# A nanobody against an ABM domain, one side chain at a time

A leucine sits on a strand of the target, an ABM domain-containing protein, with valines and phenylalanines nearby and charged side chains elsewhere in the same site. A 123-residue nanobody was varied against this mixed surface. Nothing here was measured: every structure and every effect on binding is a computed prediction.

Target sequence: MGYVQRDAEGFVIGLEVPEDEFCVYGTIHAYPEHADALEAVYAQTNQLAKSEPGTLQYCISRDPDDATLFHMFEQYAGRAAFEQHNAQPIIQKLIQDQLFKGVKAVIVKPIPAPASAAR

Starting nanobody: QLQLQESGPGLVKPSETLSLTCTVSGGFFLFGIFAYSWIRQPPGKGLEWIGHITDFGTTNYNPSLENRVTISVDTSKNQFSLKLSSVTAADTAVYYCARIRLLRGEPPKLDYRGQGTLVTVSS

In silico complex, binder last:
Amino acid sequence: MGYVQRDAEGFVIGLEVPEDEFCVYGTIHAYPEHADALEAVYAQTNQLAKSEPGTLQYCISRDPDDATLFHMFEQYAGRAAFEQHNAQPIIQKLIQDQLFKGVKAVIVKPIPAPASAAR
Amino acid sequence: QLQLQESGPGLVKPSETLSLTCTVSGGFFLFGIFAYSWIRQPPGKGLEWIGHITDFGTTNYNPSLENRVTISVDTSKNQFSLKLSSVTAADTAVYYCARIRLLRGEPPKLDYRGQGTLVTVSS
């Protein structure tokens, strides 16, 4: 649709995110020889995310059947929070170390709460 | 959407510096490491790789050109540039910028290439 540009294999090669709240669902595809290292990084970022302003939900999991596959669910207050999360040295370093070959993802907006909130 | 566009002067005088900029729309390095490359095609000749720079500033240059070439990247502007010093008529060519995704243990994959810009070196 409008937020994600993909190569022929479905890997993200371009990304735009909303200014307001959005979710990221996807998969992270590790190189086999670096998958355990990637898990160790995500164990740390799962914990760090709990105290990040504007990171509303963050859960990275490793696939039980494919040791190179990681699943992600993330929710951000907006572009500023997303950029701040990804600017962290721990995130920059995992990319510099090439622990994964690519990401497949969708960017979606949460369904709004109902207009009627009275009980 | 991802697009690459070359910009810069089409005419450069001998002994001066050729300077080109490539603007990259929609690229983020958080998906992997990219090489931002310059390639040229002189009249009647094949493509010649000039060099590249990665998102993290690592450069590699064609050895035949390396003493005259500087490639730089400005990720805040989504731009990378070529400076080729001390140009002669032999540097007249169509210049292309390209972005290539670097993968471990695989040949690099060309994502996009610009349409090219002719630079003529003439007095």

Each candidate was made from the best design so far, the incumbent, and compared with it. All mutations were in the nanobody, and numbering runs sequentially along each chain, with no antibody scheme applied.

## CDR1 and the Lys101 salt bridge

The first candidate carried Phe31Tyr, in CDR1, where the phenylalanine rested against the target's Val12 and Leu15. The predicted verdict was that it stabilized binding, and it became the incumbent. Tyrosine kept both neighbors and also reached target Val103, so the slightly longer side chain probably filled the space more completely.

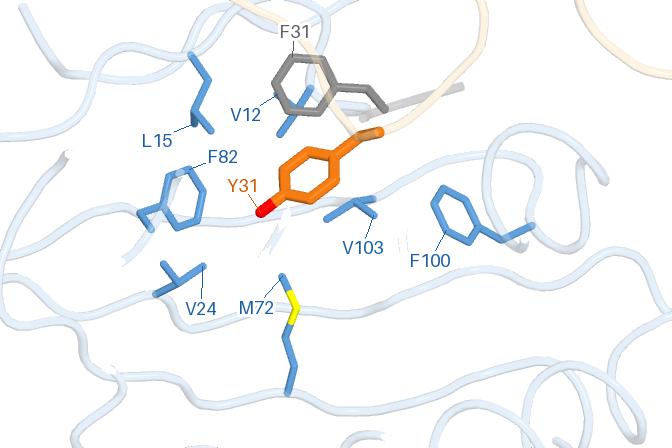
Phe31Tyr, with the old side chain in gray, the new one in orange and target residues, including Val12, Leu15 and Val103, in blue. The close-ups each come from a single predicted structure, whose polar contacts are dashed; the text goes by what most predictions agree on, which may be fewer bonds.

Glu106Gly changed a CDR3 glutamate that formed a salt bridge with target Lys101. This candidate was predicted to bind worse. Glycine made no lasting contact, and a new backbone hydrogen bond from nanobody Gln1 to target Glu16 did not make up the difference. The missing charge pair was the likely cost, perhaps along with a floppier loop.

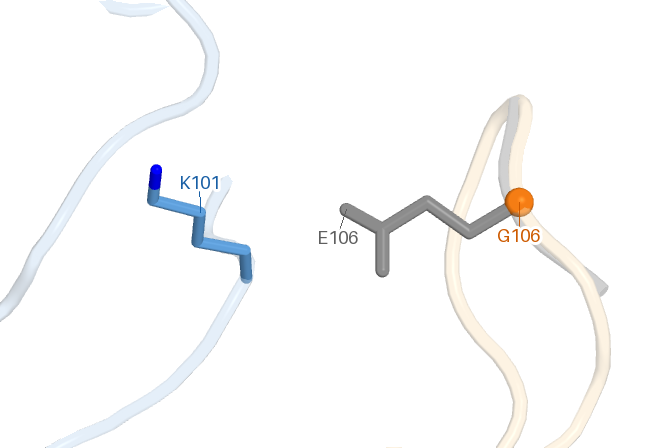
Glu106Gly beside target Lys101.

Gly27Pro altered a CDR1 glycine whose backbone hydrogen-bonded to target Glu16. It was modelled as a far worse binder than the incumbent, and no reliable bound arrangement emerged. Proline has no backbone NH to donate and cannot adopt many of glycine's conformations, so it may have forced the loop out of shape.

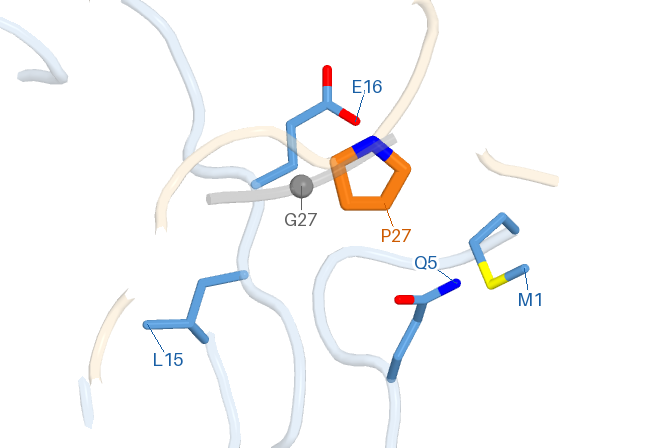
Gly27Pro with target Met1, Gln5, Leu15 and Glu16.

Tyr31Leu put an aliphatic side chain where the tyrosine touched target Val12, Leu15 and Val103. Predicted affinity fell steeply. The nanobody could not be placed with confidence, leaving no contacts to interpret, but the result suggested that this position needed the reach or flat shape of a ring as well as hydrophobic character.

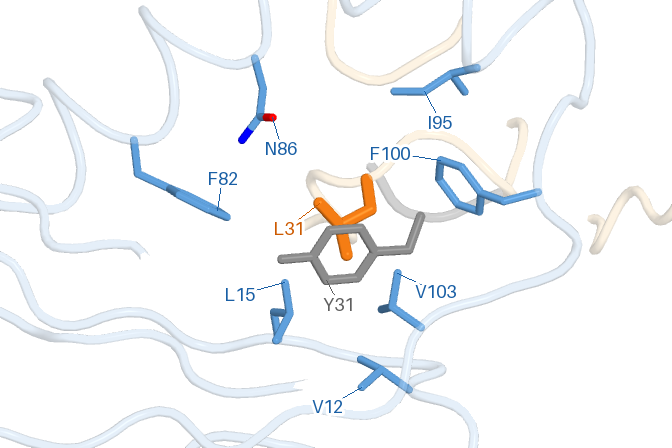
Tyr31Leu among target residues including Val12, Leu15, Phe100 and Val103.

## CDR2 and the loops on either side

Asp55Asn swapped a carboxylate for an amide at a CDR2 position with no persistent target contact. Computed binding got better, and the mutation joined Phe31Tyr in the incumbent. Asparagine made no persistent contact either, so the contacts did not explain the gain. An indirect effect of removing the charge is one possibility.

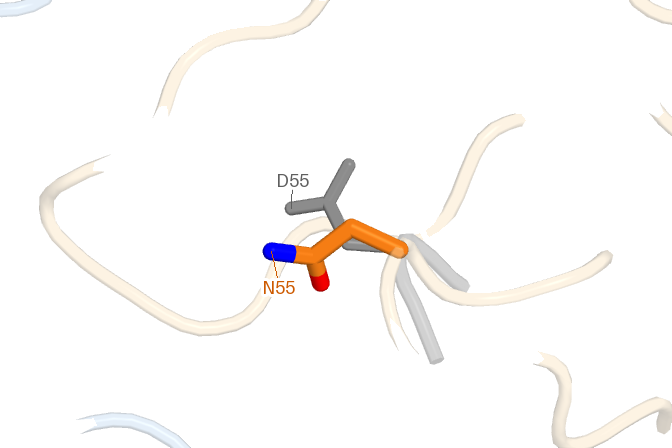
Asp55Asn, with no target residue near enough to be drawn.

Tyr31Thr replaced the CDR1 ring, which by now lay against target Phe100 as well as Val12, Leu15 and Val103. It was a large predicted loss for binding, with no trustworthy model of the complex. Threonine offers a hydroxyl on a much shorter frame and presumably could not span the patch. Together with leucine, it pointed to a need for an aromatic side chain here.

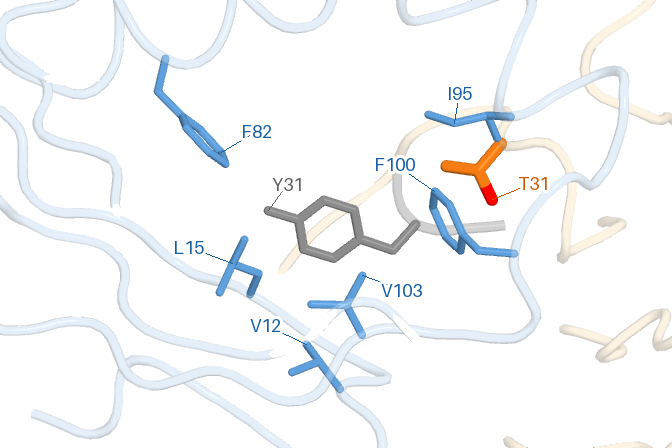
Tyr31Thr laid onto the earlier design's pose, near target Val12, Leu15, Phe100 and Val103.

Glu106Trp placed an indole ring at the CDR3 position that paired with target Lys101. The computed verdict was strongly destabilizing for binding, and the nanobody's placement became uncertain. Tryptophan cannot form the salt bridge, and its bulk may have added a problem that glycine did not have.

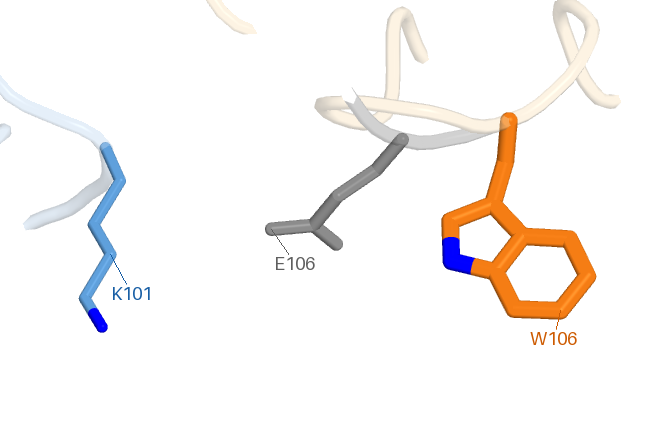
Glu106Trp beside target Lys101.

Phe56Asn changed the CDR2 ring that leaned on Gln92, Ile95 and Gln96 of a target helix. This variant was expected to bind much worse. Asparagine held on to Gln96 alone. Nanobody Ile33 gained contact with Ile95, but nanobody Phe29 came away from target Val12, Ile13 and Gly14. A small polar amide was probably a poor cover for the helix face, where even the glutamines offer nonpolar stems to pack against.

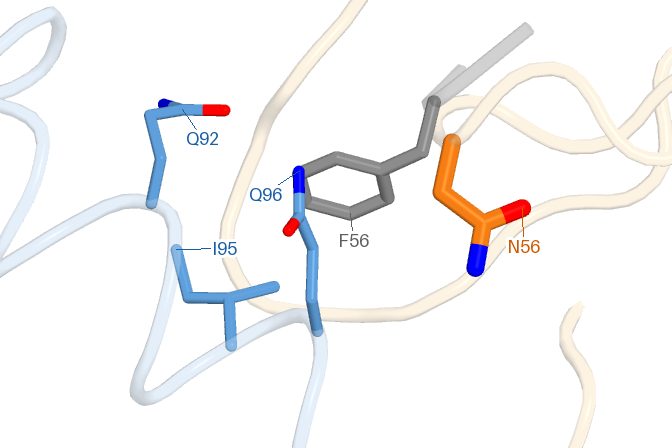
Phe56Asn with target Gln92, Ile95 and Gln96.

## The target's helices and the Ile13 strand

Leu30Val shortened a CDR1 side chain that touched Asn86, in a target helix. The candidate was predicted to be a far better binder than the incumbent and took its place. Valine contacted both Phe82 and Asn86. Nearby, nanobody Phe28 settled against target Leu15 and Val17, and nanobody Gln1 gained a backbone hydrogen bond to target Glu16, though Phe29 lost touch with target Gly14. The compact, branched side chain seems to have let the surrounding loop seat more snugly.

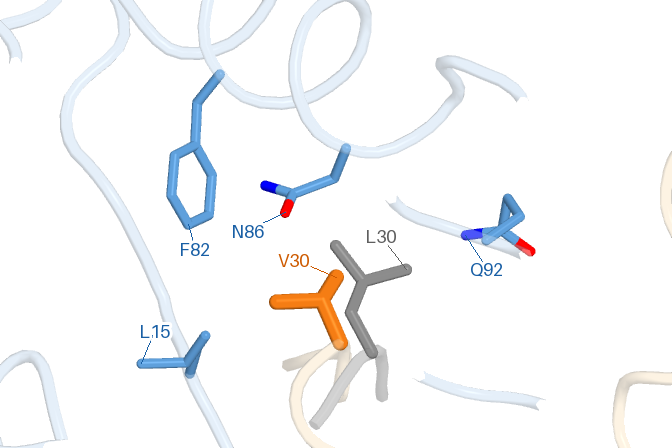
Leu30Val with target Leu15, Phe82, Asn86 and Gln92.

Asp111Met put a hydrophobic chain in place of a CDR3 aspartate lying against target Ile13. Predicted affinity dropped sharply. Methionine still touched Ile13, but nanobody Arg101 lost its own contact with that residue and its salt bridge to target Asp7, and hydrogen-bonded to the backbone of target Lys101 instead. The aspartate may have been holding the arginine in position, a job that its direct target contact would not reveal.

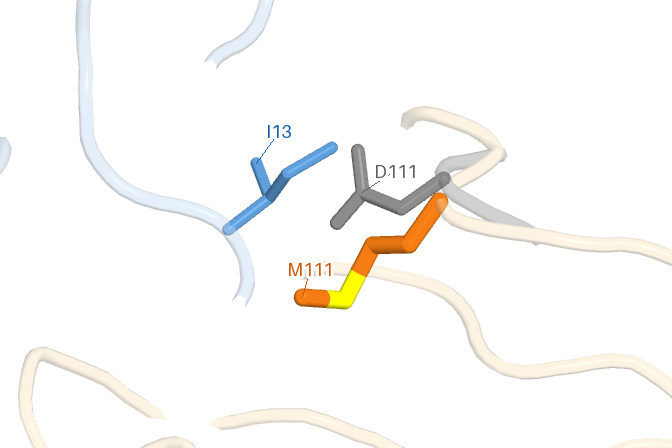
Asp111Met beside target Ile13.

Phe56Arg brought a long, charged side chain to the ring's place against target Gln92, Ile95 and Gln96. Modelled binding got worse. Arginine only grazed Gln96, while in CDR1, Phe28 lost target Arg79 and Tyr31 lost target Phe100. As with asparagine, a polar side chain apparently could not stand in for a broad nonpolar face.

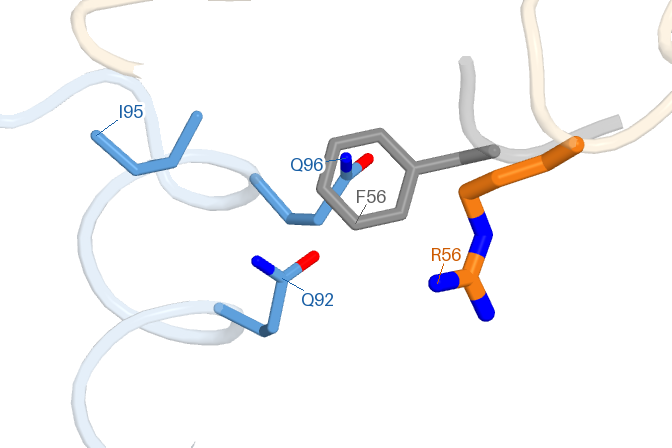
Phe56Arg with target Gln92, Ile95 and Gln96.

Phe28Trp enlarged a CDR1 ring nestled among target Leu15, Val17, Arg79 and Phe82, at a residue that also shared a backbone-to-backbone hydrogen bond with Leu15. It was a predicted loss for binding. Tryptophan merely brushed Leu15, and the hydrogen bond was gone. Nanobody Phe29 shifted from target Val12 and Ile13 to Leu15 and Phe82, while nanobody Val30 lost Phe82. The larger ring probably did not fit and pushed the loop into another arrangement.

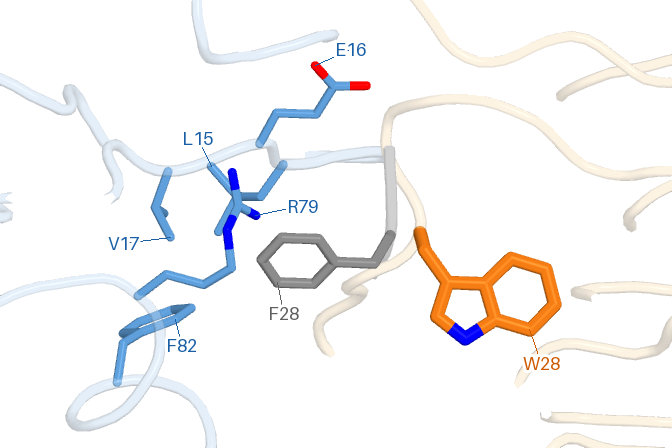
Phe28Trp with target Leu15, Glu16, Val17, Arg79 and Phe82.

## The acidic loop at Asp7 and Glu9

Lys109Arg exchanged one positive side chain for another where CDR3 formed a salt bridge with target Glu9. The predicted verdict was roughly neutral, so lysine stayed. Arginine paired with both Asp7 and Glu9, but it also came close to target Lys101, and nanobody Tyr31 lost target Phe100. Repulsion between like charges and the lost packing may have cancelled the added attraction.

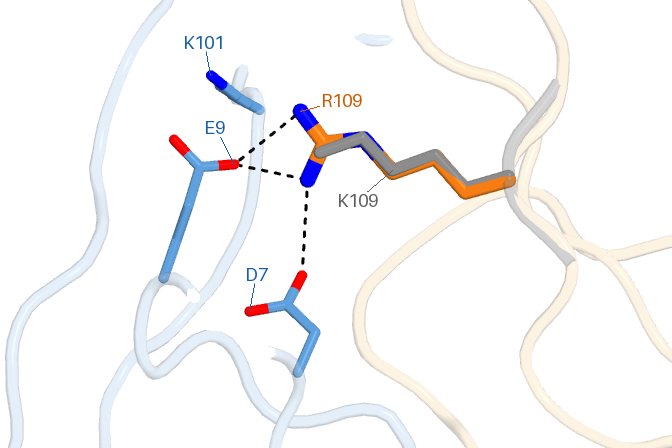
Lys109Arg with target Asp7, Glu9 and Lys101.

Lys109Tyr replaced the same partner of Glu9 with an uncharged ring. This candidate was computed to bind far worse. Tyrosine found no steady partner, and other contacts lapsed, including those of nanobody Gln1 with target Glu16 and nanobody Asp111 with target Ile13. Since arginine had been tolerated, positive charge looked like the property that mattered.

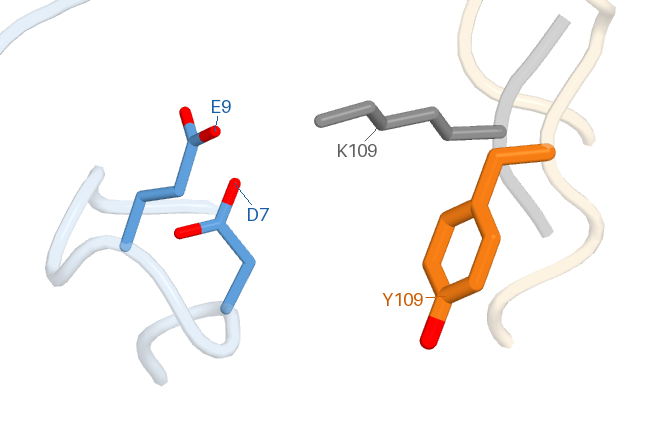
Lys109Tyr with target Asp7 and Glu9.

## Around Phe82, Lys101 and Val12

Val30Thr turned a methyl into a hydroxyl on the side chain touching target Phe82 and Asn86. The variant was predicted to be a worse binder than the incumbent. Threonine kept Asn86 but lost Phe82. Nanobody Phe28 and Tyr31 also gave up some packing, and nanobody Tyr112 lost its hydrogen bond to target Gln5. Valine and threonine are nearly the same shape, which made polarity the likely cause.

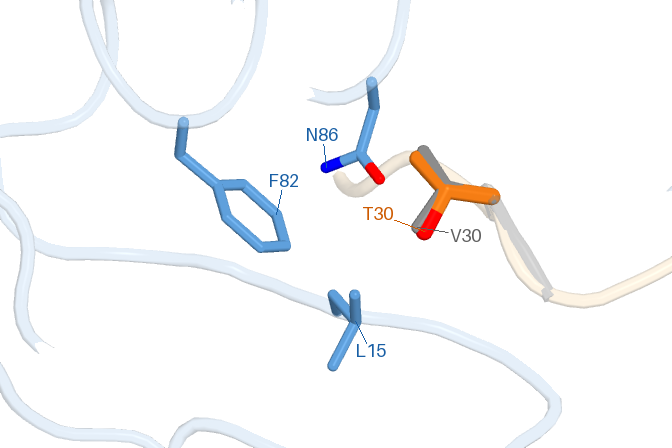
Val30Thr with target Leu15, Phe82 and Asn86.

Glu106Phe substituted a phenyl ring for the carboxylate bridged to target Lys101. Predicted affinity went down a long way. Phenylalanine made no sustained contact, and nanobody Phe28 parted from target Arg79. Glycine, tryptophan and phenylalanine differ widely in size but all lack the negative charge, so the lost salt bridge was the simplest shared explanation.

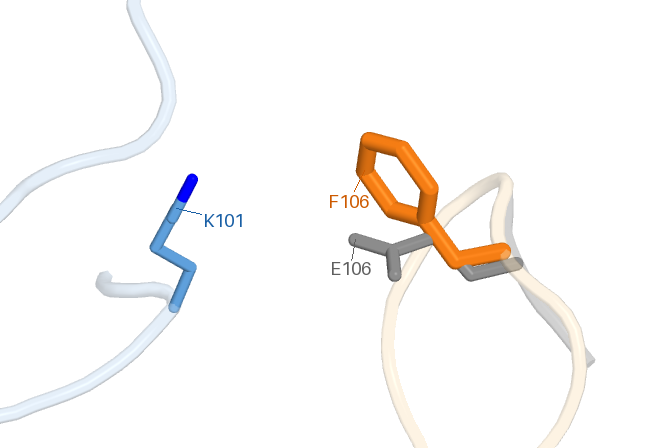
Glu106Phe beside target Lys101.

Phe29Asp introduced an acid where a CDR1 ring lay on target Val12 and Ile13. Computed binding got much worse. Aspartate did not engage the target, and its neighbors moved: Phe28 traded its packing on target Leu15 and Arg79 for Glu83, and Val30 traded target Asn86 for Leu15. Shielding a carboxylate from water is costly, which probably kept it off those nonpolar side chains.

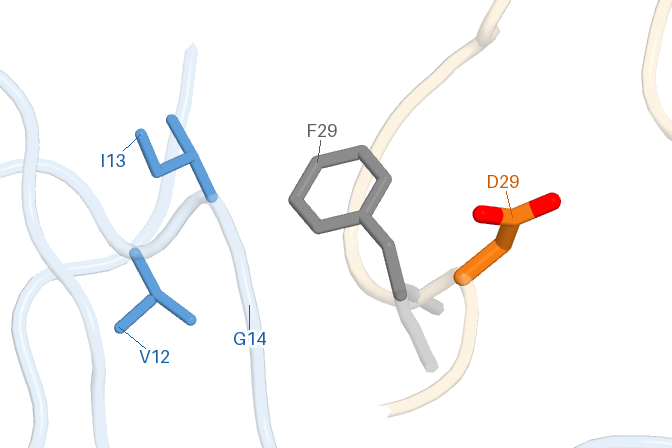
Phe29Asp with target Val12, Ile13 and Gly14.

Phe28Ile put a branched aliphatic residue where the ring met target Leu15, Val17, Arg79 and Phe82. It was about binding-neutral in the prediction, and phenylalanine stayed. Isoleucine packed against only Leu15 and Phe82 but preserved the backbone hydrogen bond with Leu15, while nanobody Gly27 gained one to target Glu16. Set beside tryptophan, this suggested that a hydrophobic fit allowing the backbones to pair mattered more than aromaticity.

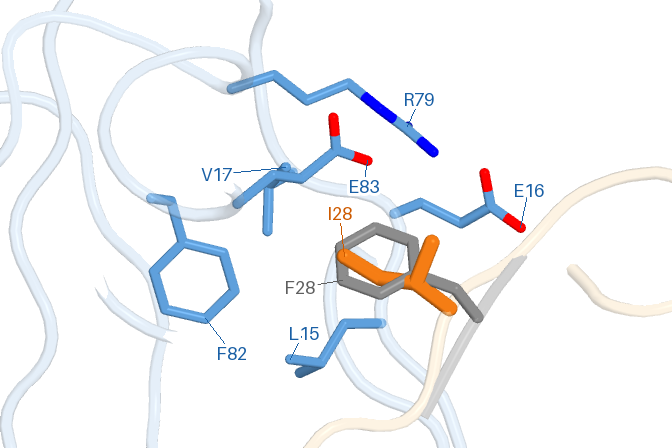
Phe28Ile among target residues including Leu15, Val17, Arg79 and Phe82.

## The whole interface

The best design was Leu30Val + Phe31Tyr + Asp55Asn. It was predicted to bind far better than the starting nanobody, and its interface was modelled with confidence.

Final sequence: QLQLQESGPGLVKPSETLSLTCTVSGGFFVYGIFAYSWIRQPPGKGLEWIGHITNFGTTNYNPSLENRVTISVDTSKNQFSLKLSSVTAADTAVYYCARIRLLRGEPPKLDYRGQGTLVTVSS

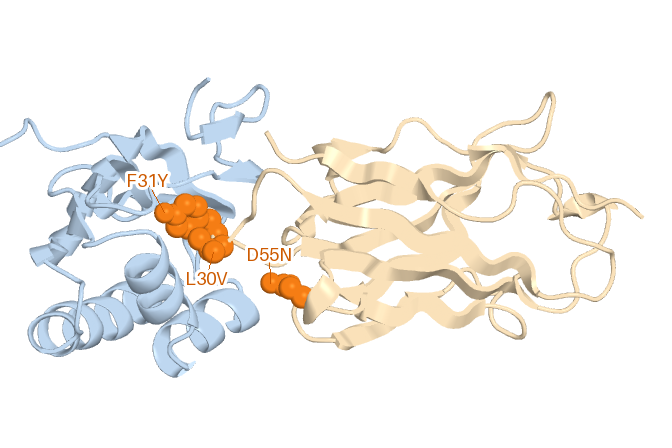
The final complex, with the target in pale blue, the nanobody in pale orange and the side chains of Leu30Val + Phe31Tyr + Asp55Asn as orange spheres.

The predictions favored a hydrophobic CDR1 with closely matched side chain sizes. That meant phenylalanine or isoleucine at 28, with its backbone paired to target Leu15; phenylalanine at 29, over target Val12 and Ile13; a compact, nonpolar valine at 30, beside target Phe82; and an aromatic at 31, preferably tyrosine, reaching target Val103. In CDR2 they favored phenylalanine at 56, against the helix bearing target Ile95, and asparagine over aspartate at 55, for reasons that remained unclear.

In CDR3 they favored complementary charges: glutamate at 106 for target Lys101, lysine or arginine at 109 for target Glu9, and aspartate at 111, which may support the bridge from nanobody Arg101 to target Asp7. Nanobody Ile33, Arg99, Leu102, Arg104 and Tyr112 also made contacts but were never varied, so their preferences stayed untested.

The changes to avoid, by these predictions, were proline at 27, an oversized ring at 28, polar replacements at 29, 30 or 56, smaller nonaromatic residues at 31, and uncharged replacements at 106, 109 or 111.